The target was a UPF0033 domain-containing protein from a Gammaproteobacteria bacterium, with this sequence: MKIENTLDASGLECPLPLLKTKLELSKMSKDQIIKVISTDPTSEEDFKAFERMSGNVILAIEKKEEKYFYLIQKKND

The starting design was a 78-residue minibinder: QSERERMERLAKKYPAFRRLYEKYDRKFKRARSKREKRRVLEDFDRDVRRMLRGERDAERFRDLARFAKLFILVVFPQ

Predicted starting complex, target first:
């Protein structure tokens, strides 16, 4: 599994982790994967809504030491 | 649909959110390329951050953050 981009959104609160993720995805190609790091506890709900509404896919969610790690695959060109 | 309804209720509750909605909905609809749409999103980010920095009421701050999230989900679907 190749990660094209890593976005460290630590310390950012709603809506910034989502907004910055969309900005990075807009620069990526279909099927490429971004790793997003967040410390916002509401971010999981936001990224699940994003998956549902955008069609991009969350491949993995990991929680470690108050950080949330999302692997998101771009499915839209 | 639930997200759009929530967004619209917040825009109705706060005139400044309605103005933000109208400004960026128009800008996004006029954008022709992916690059132009990305620039609209960058401008939206800047405006929202400015508004959040200036907001002193806790309820209005939370509502603005929620509105901006909903706007991103509903208006910028890519």
């Amino acid at each position: 599994m190749k990660i094209e981009n890593t976005l460290d959104a630590s310390g950012l609160e709603c809506p910034l982790p989502l907004l910055k993720t969309k900005l990075e995805l807009s620069k990526m190609s279909k099927d490429q994967i971004i790793k997003v790091i967040s410390t916002d506890p509401t971010s999981e709900e936001d990224f699940k809504a994003f998956e549902r509404m955008s069609g991009n896919v969350i491949l993995a969610i990991e929680k470690k030491e108050e950080k949330y790690f999302y692997l998101i695959q771009k499915k839209n060109d | 649909q639930s997200e759009r309804e929530r967004m619209e209720r917040l825009a109705k509750k706060y005139p400044a959110f309605r103005r933000l909605y109208e400004k960026y909905d128009r800008k996004f609809k006029r954008a022709r390329s992916k690059r132009e749409k990305r620039r609209v999103l960058e401008d939206f980010d800047r405006d929202v951050r400015r508004m959040l920095r200036g907001e002193r009421d806790a309820e209005r701050f939370r509502d603005l953050a929620r509105f901006a999230k909903l706007f991103i989900l509903v208006v910028f679907p890519q």

The site centred on the target's C14 and P15, in a loop, and the helix after them, where L16, L18, L19 and L23 mingled with K20 and K22. The binder's third helix lay along this target helix, while its fourth reached the loop and the target's D46, which formed a salt bridge with binder K69. All structures and binding effects were computed, not measured.

In the first mutant, I72T, the predicted bond with the target was about as strong as in the starting design, which was kept. Threonine, in the fourth helix, still rested against the target's L18, L19 and K22, so a smaller branched side chain apparently sufficed.

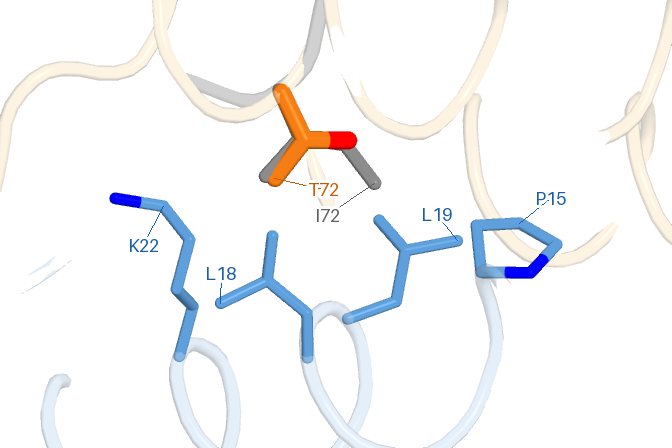
I72T beside target P15, L18, L19 and K22, with the old side chain gray, the new one orange and target residues blue. Only one of the repeated predictions is pictured each time, with dashes for its possible hydrogen bonds; the text follows the consensus of the predictions, so the two can differ.

With L73I, next door, the modelled interaction was undermined, and the change was dropped. Leucine had touched the target's L18, A49 and F50; isoleucine traded F50 for M53, which binder E3 no longer touched. Branching closer to the backbone may have fitted this patch less well.

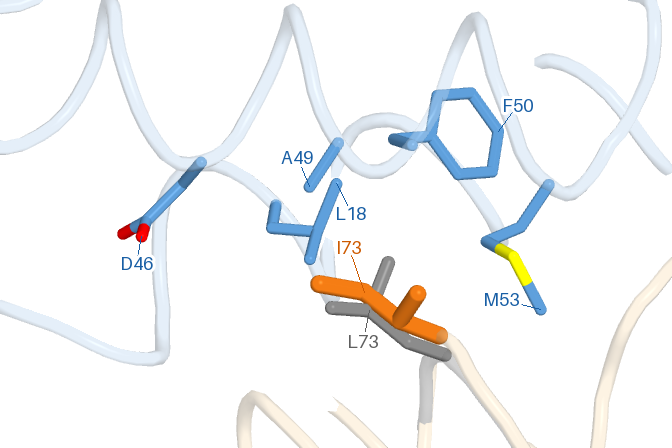
L73I with target L18, A49, F50 and M53.

Following E42F, predicted affinity decreased relative to the starting design. Both side chains at this third-helix position only grazed the target's L23, so the ring found little to bury itself against.

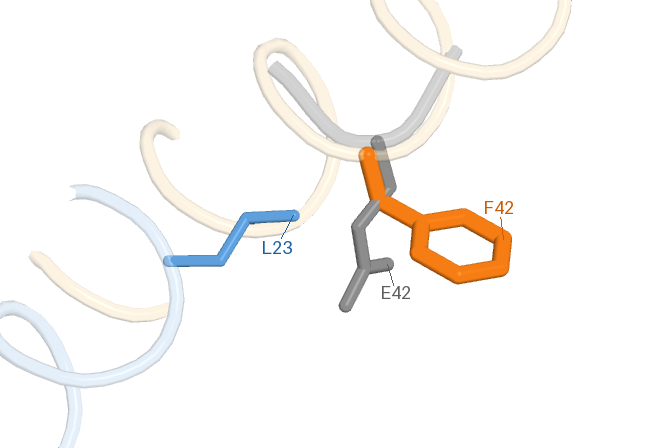
E42F near target L23.

After L41V/L73I, the binder was expected to hold on far more loosely than the starting design. In the third helix, L41 had spanned the target's L19, K22 and L23, whereas valine reached only L23. I73 touched M53 and this time kept F50. The pair fared worse than L73I alone, suggesting that shortening position 41 carried its own cost.

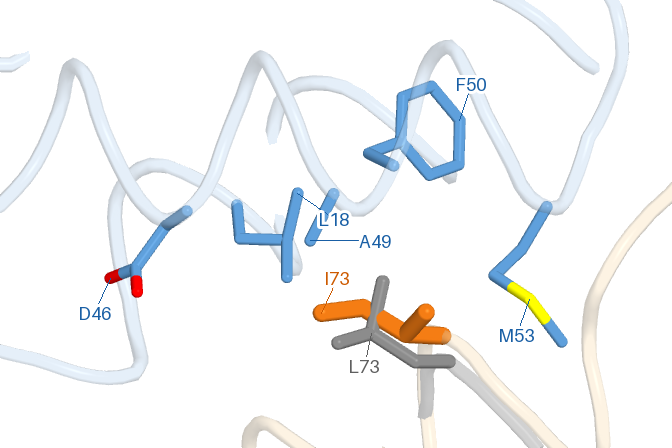
L73I, from the L41V/L73I mutant, with target L18, A49, F50 and M53.

D45K/V48I left the computed hold much as it was, and neither change was kept. Along the third helix, lysine added the target's L23 to the existing L19 contact, and isoleucine settled against target P15, which valine had only brushed. But the lysine also sat near the target's K20, and repulsion may have offset the extra packing.

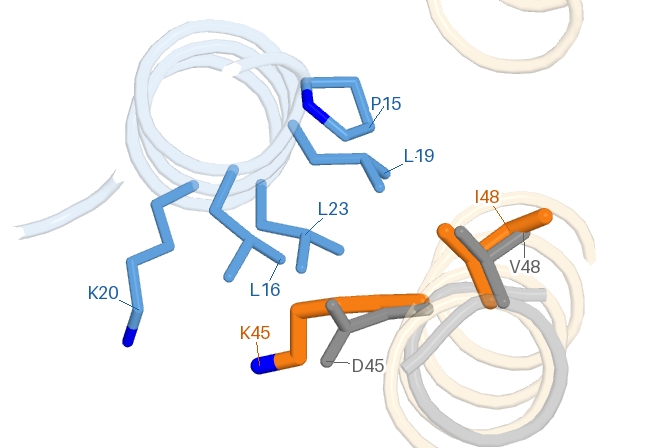
D45K/V48I with target P15, L16, L19, K20 and L23.

Predicted binding under E42Y was impaired. Like phenylalanine, tyrosine scarcely reached the target's L23. Both rings removed a negative charge facing a lysine-rich target helix, a possible cost, though the contacts did not establish it.

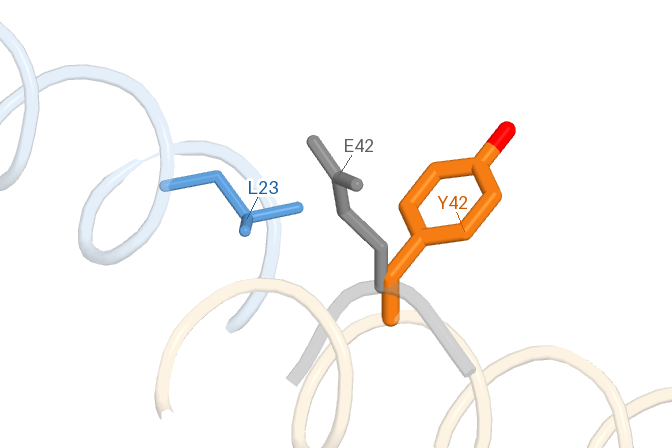
E42Y near target L23.

In the L41M mutant, the modelled bond was weaker than in the starting design. Methionine kept the target's L23 but lost L19 and K22, as valine had. Being hydrophobic was apparently not enough; the side chain also had to cover this stretch.

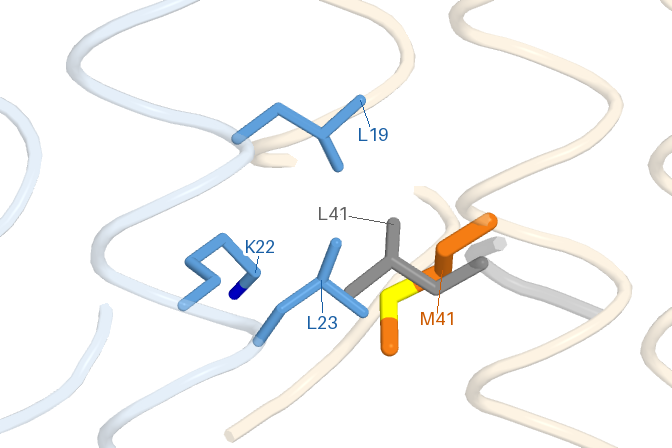
L41M with target L19, K22 and L23.

L52A undermined the predicted interaction. This third-helix leucine had just skimmed the target's P15, and alanine made no lasting contact. The leucine may have sheltered the interface edge or supported the binder's own fold.

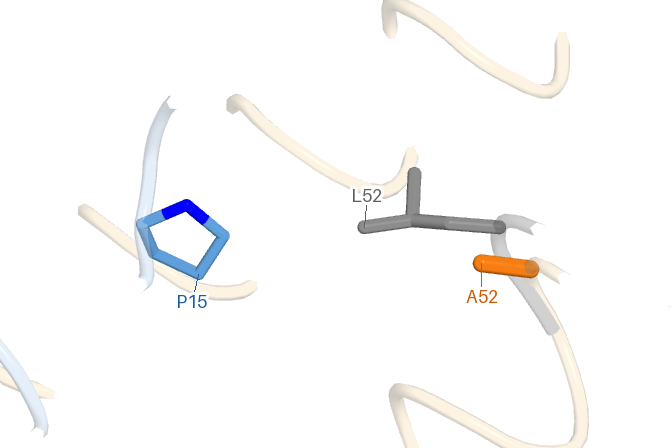
L52A near target P15.

Computed affinity following R38D fell below that of the starting design. The third-helix arginine had lain against the target's S26 and K27, hydrogen-bonding to the S26 backbone. Aspartate still bonded to S26 but lost the packing, and new contacts between binder K34 and that serine apparently did not compensate.

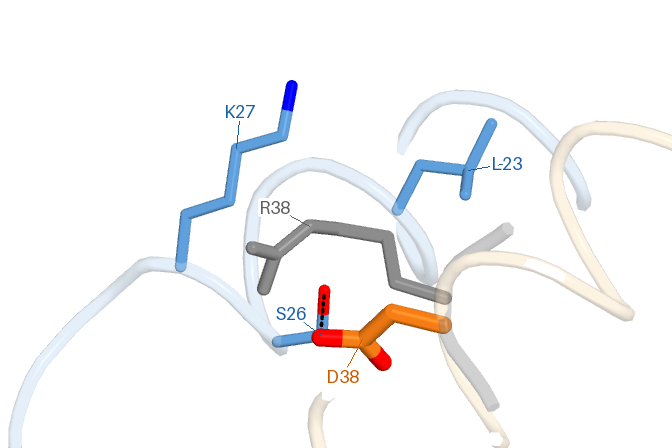
R38D with target L23, S26 and K27.

After F76Q/P77W, the binder was predicted to hold on about as tightly as the starting design, which remained the best so far. In the binder's tail, F76's backbone hydrogen bond to the target's K22 gave way to a bond from glutamine to the target's M53 backbone. Tryptophan lay against target K22 and S26, where proline had made little contact. The tail rearranged without net benefit.

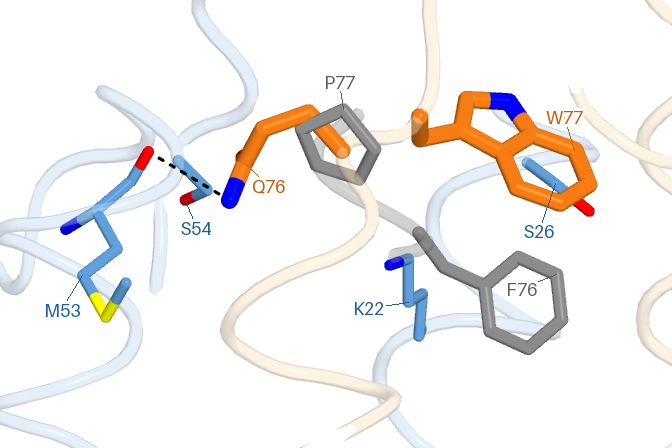
F76Q/P77W with target K22, S26, M53 and S54.

D45V left the predicted hold tighter, and this mutant became the best design so far. Valine touched the target's L19, as aspartate had, but probably spared the cost of burying a charge against a leucine. Neighbouring contacts shifted too: binder V48 gained target L19, and L52 and A65 gained target P15, although L41 lost target L19, and I72 and L73 lost target L18.

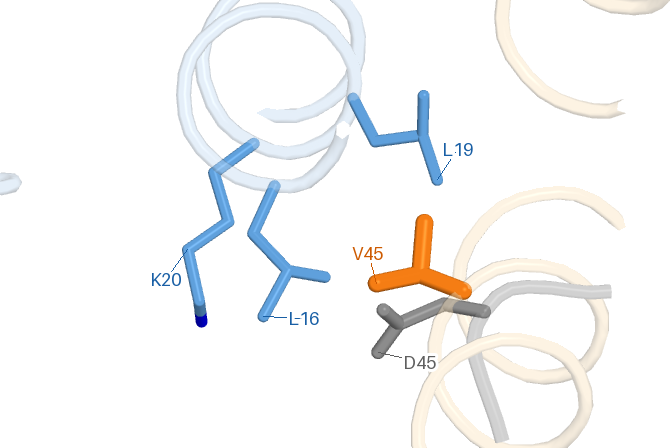
D45V with target L16, L19 and K20.

With R49E added, modelled binding improved, and the change was carried forward alongside V45. One helical turn further on, arginine had rested on the target's L16 with its positive charge close to target K20. Glutamate kept the L16 contact and turned a likely repulsion into a salt bridge.

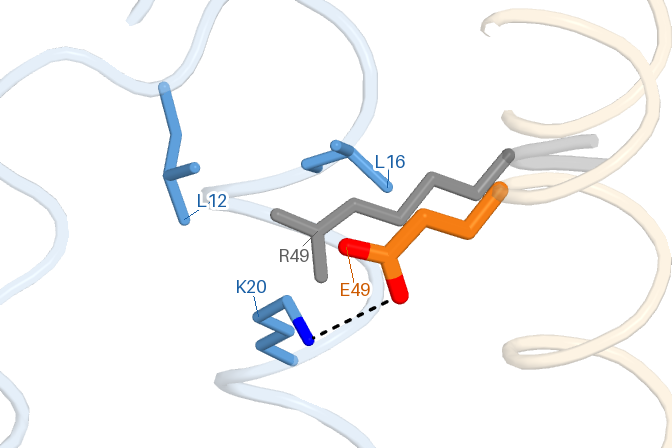
R49E with target L12, L16 and K20.

In the E49Y/A65M mutant, the predicted bond was far weaker than in the best design so far, and both changes were discarded. No reliable binding arrangement emerged, so the new contacts were unknown. Tyrosine could not form the salt bridge to target K20, and methionine may have crowded the target's C14 and P15, where the fourth-helix alanine had nestled. Either or both could have been responsible.

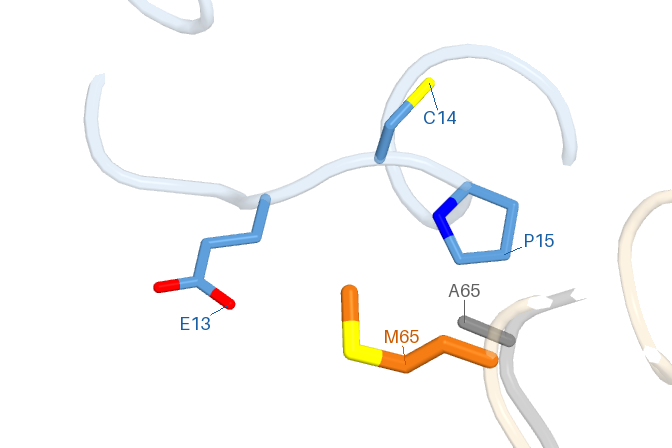
A65M, from the E49Y/A65M mutant, with target E13, C14 and P15.

With L41Y/L73Q, the computed interaction was reinforced, and this became the best design so far. Leucine 41 had by then touched only the target's K22 and L23; tyrosine kept both, recovered L19 and hydrogen-bonded to its backbone. Glutamine 73 gave up the target's F50 but stayed on M53. The tyrosine offered an appealing explanation, but neither change was tested alone.

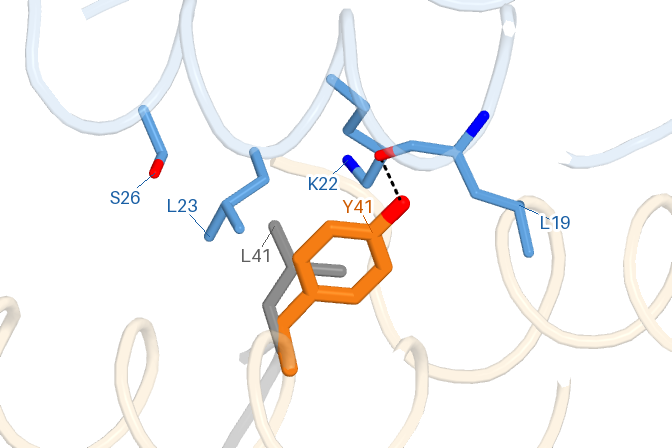
L41Y, from the L41Y/L73Q mutant, with target L19, K22, L23 and S26.

Following Q73L/P77A, predicted affinity dropped far below that of the best design so far, so Q73 and P77 stayed. The restored leucine touched the target's L18, A49 and F50 as well as M53, and alanine met target S54, where proline had just grazed K22. Elsewhere, binder R38, L52 and K69 lost target K27, L16 and P15, respectively. Extra local packing may have shifted the binder, or removing proline may have loosened the tail.

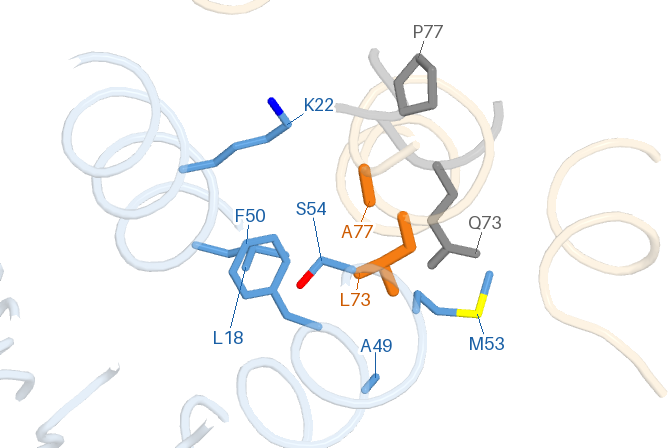
Q73L/P77A with target L18, K22, A49, F50, M53 and S54.

After A58P, the binder was expected to grip about as tightly as the best design so far, and alanine was retained. Neither residue made sustained contact with the target from this spot in the fourth helix.

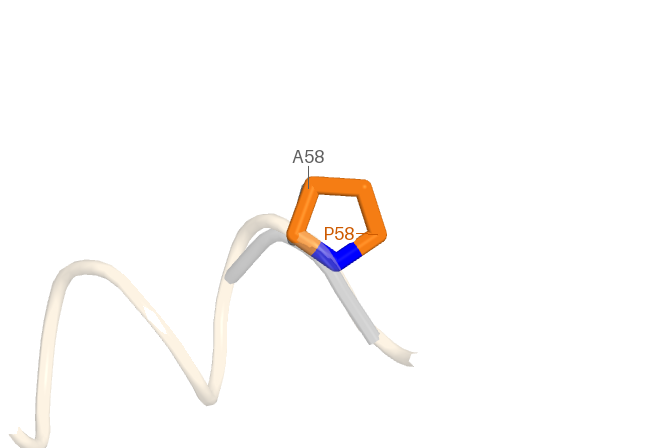
A58P, with no target residue close enough to be drawn.

R38T left the modelled hold essentially as it was, and was not adopted. Threonine lost arginine's contacts with the target's S26 but still touched K27, which gained a salt bridge with binder E42. Aspartate had lost the K27 contact, which might explain why the two short side chains fared differently.

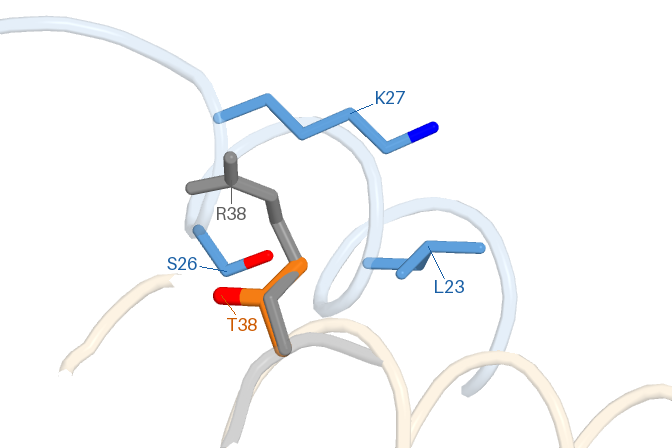
R38T with target L23, S26 and K27.

Under F76E, predicted binding was preserved, and the best design so far stood. The hydrogen bond to the target's K22 came from the binder's backbone, so it survived the swap from an aromatic ring to an acid.

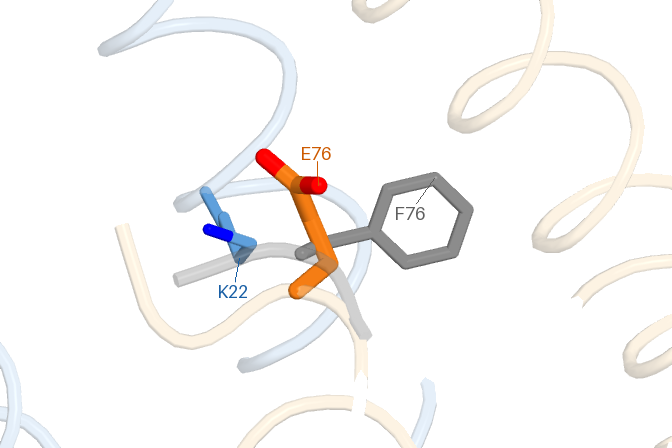
F76E beside target K22.

The best design overall carried L41Y/D45V/R49E/L73Q, with a confidently modelled interface and far better predicted binding than the start: QSERERMERLAKKYPAFRRLYEKYDRKFKRARSKREKRRVYEDFVRDVERMLRGERDAERFRDLARFAKLFIQVVFPQ

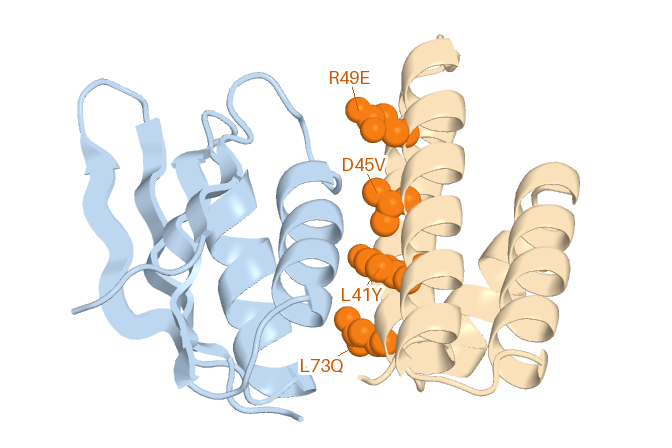
The final complex, with the target pale blue, the binder pale orange and side chains that differ from the start as orange spheres.

So what did this target want? The predictions favored a third helix that covered its leucines, with nonpolar valines at binder positions 45 and 48 against target L19, and leucine at 52 over target P15 and L16. At 49 they favored an acid to meet target K20. Position 41 did best with tyrosine spanning target L19, K22 and L23, a gain seen only together with glutamine at 73, against target M53.

In the fourth helix, the favored design kept a small A65 against the target's loop, K69 paired with target D46, and a branched residue at 72 on target L18, L19 and K22. Binder positions 58 and 76 were tolerant, and 38 accepted arginine or threonine.

The predictions argued against aspartate at binder positions 38 or 45, arginine at 49, aromatic rings at 42, methionine or probably valine at 41, alanine at 52 and isoleucine at 73, and against the pairs E49Y/A65M and Q73L/P77A. They favored side chains matched in shape and charge to the target surface over simply adding hydrophobic bulk.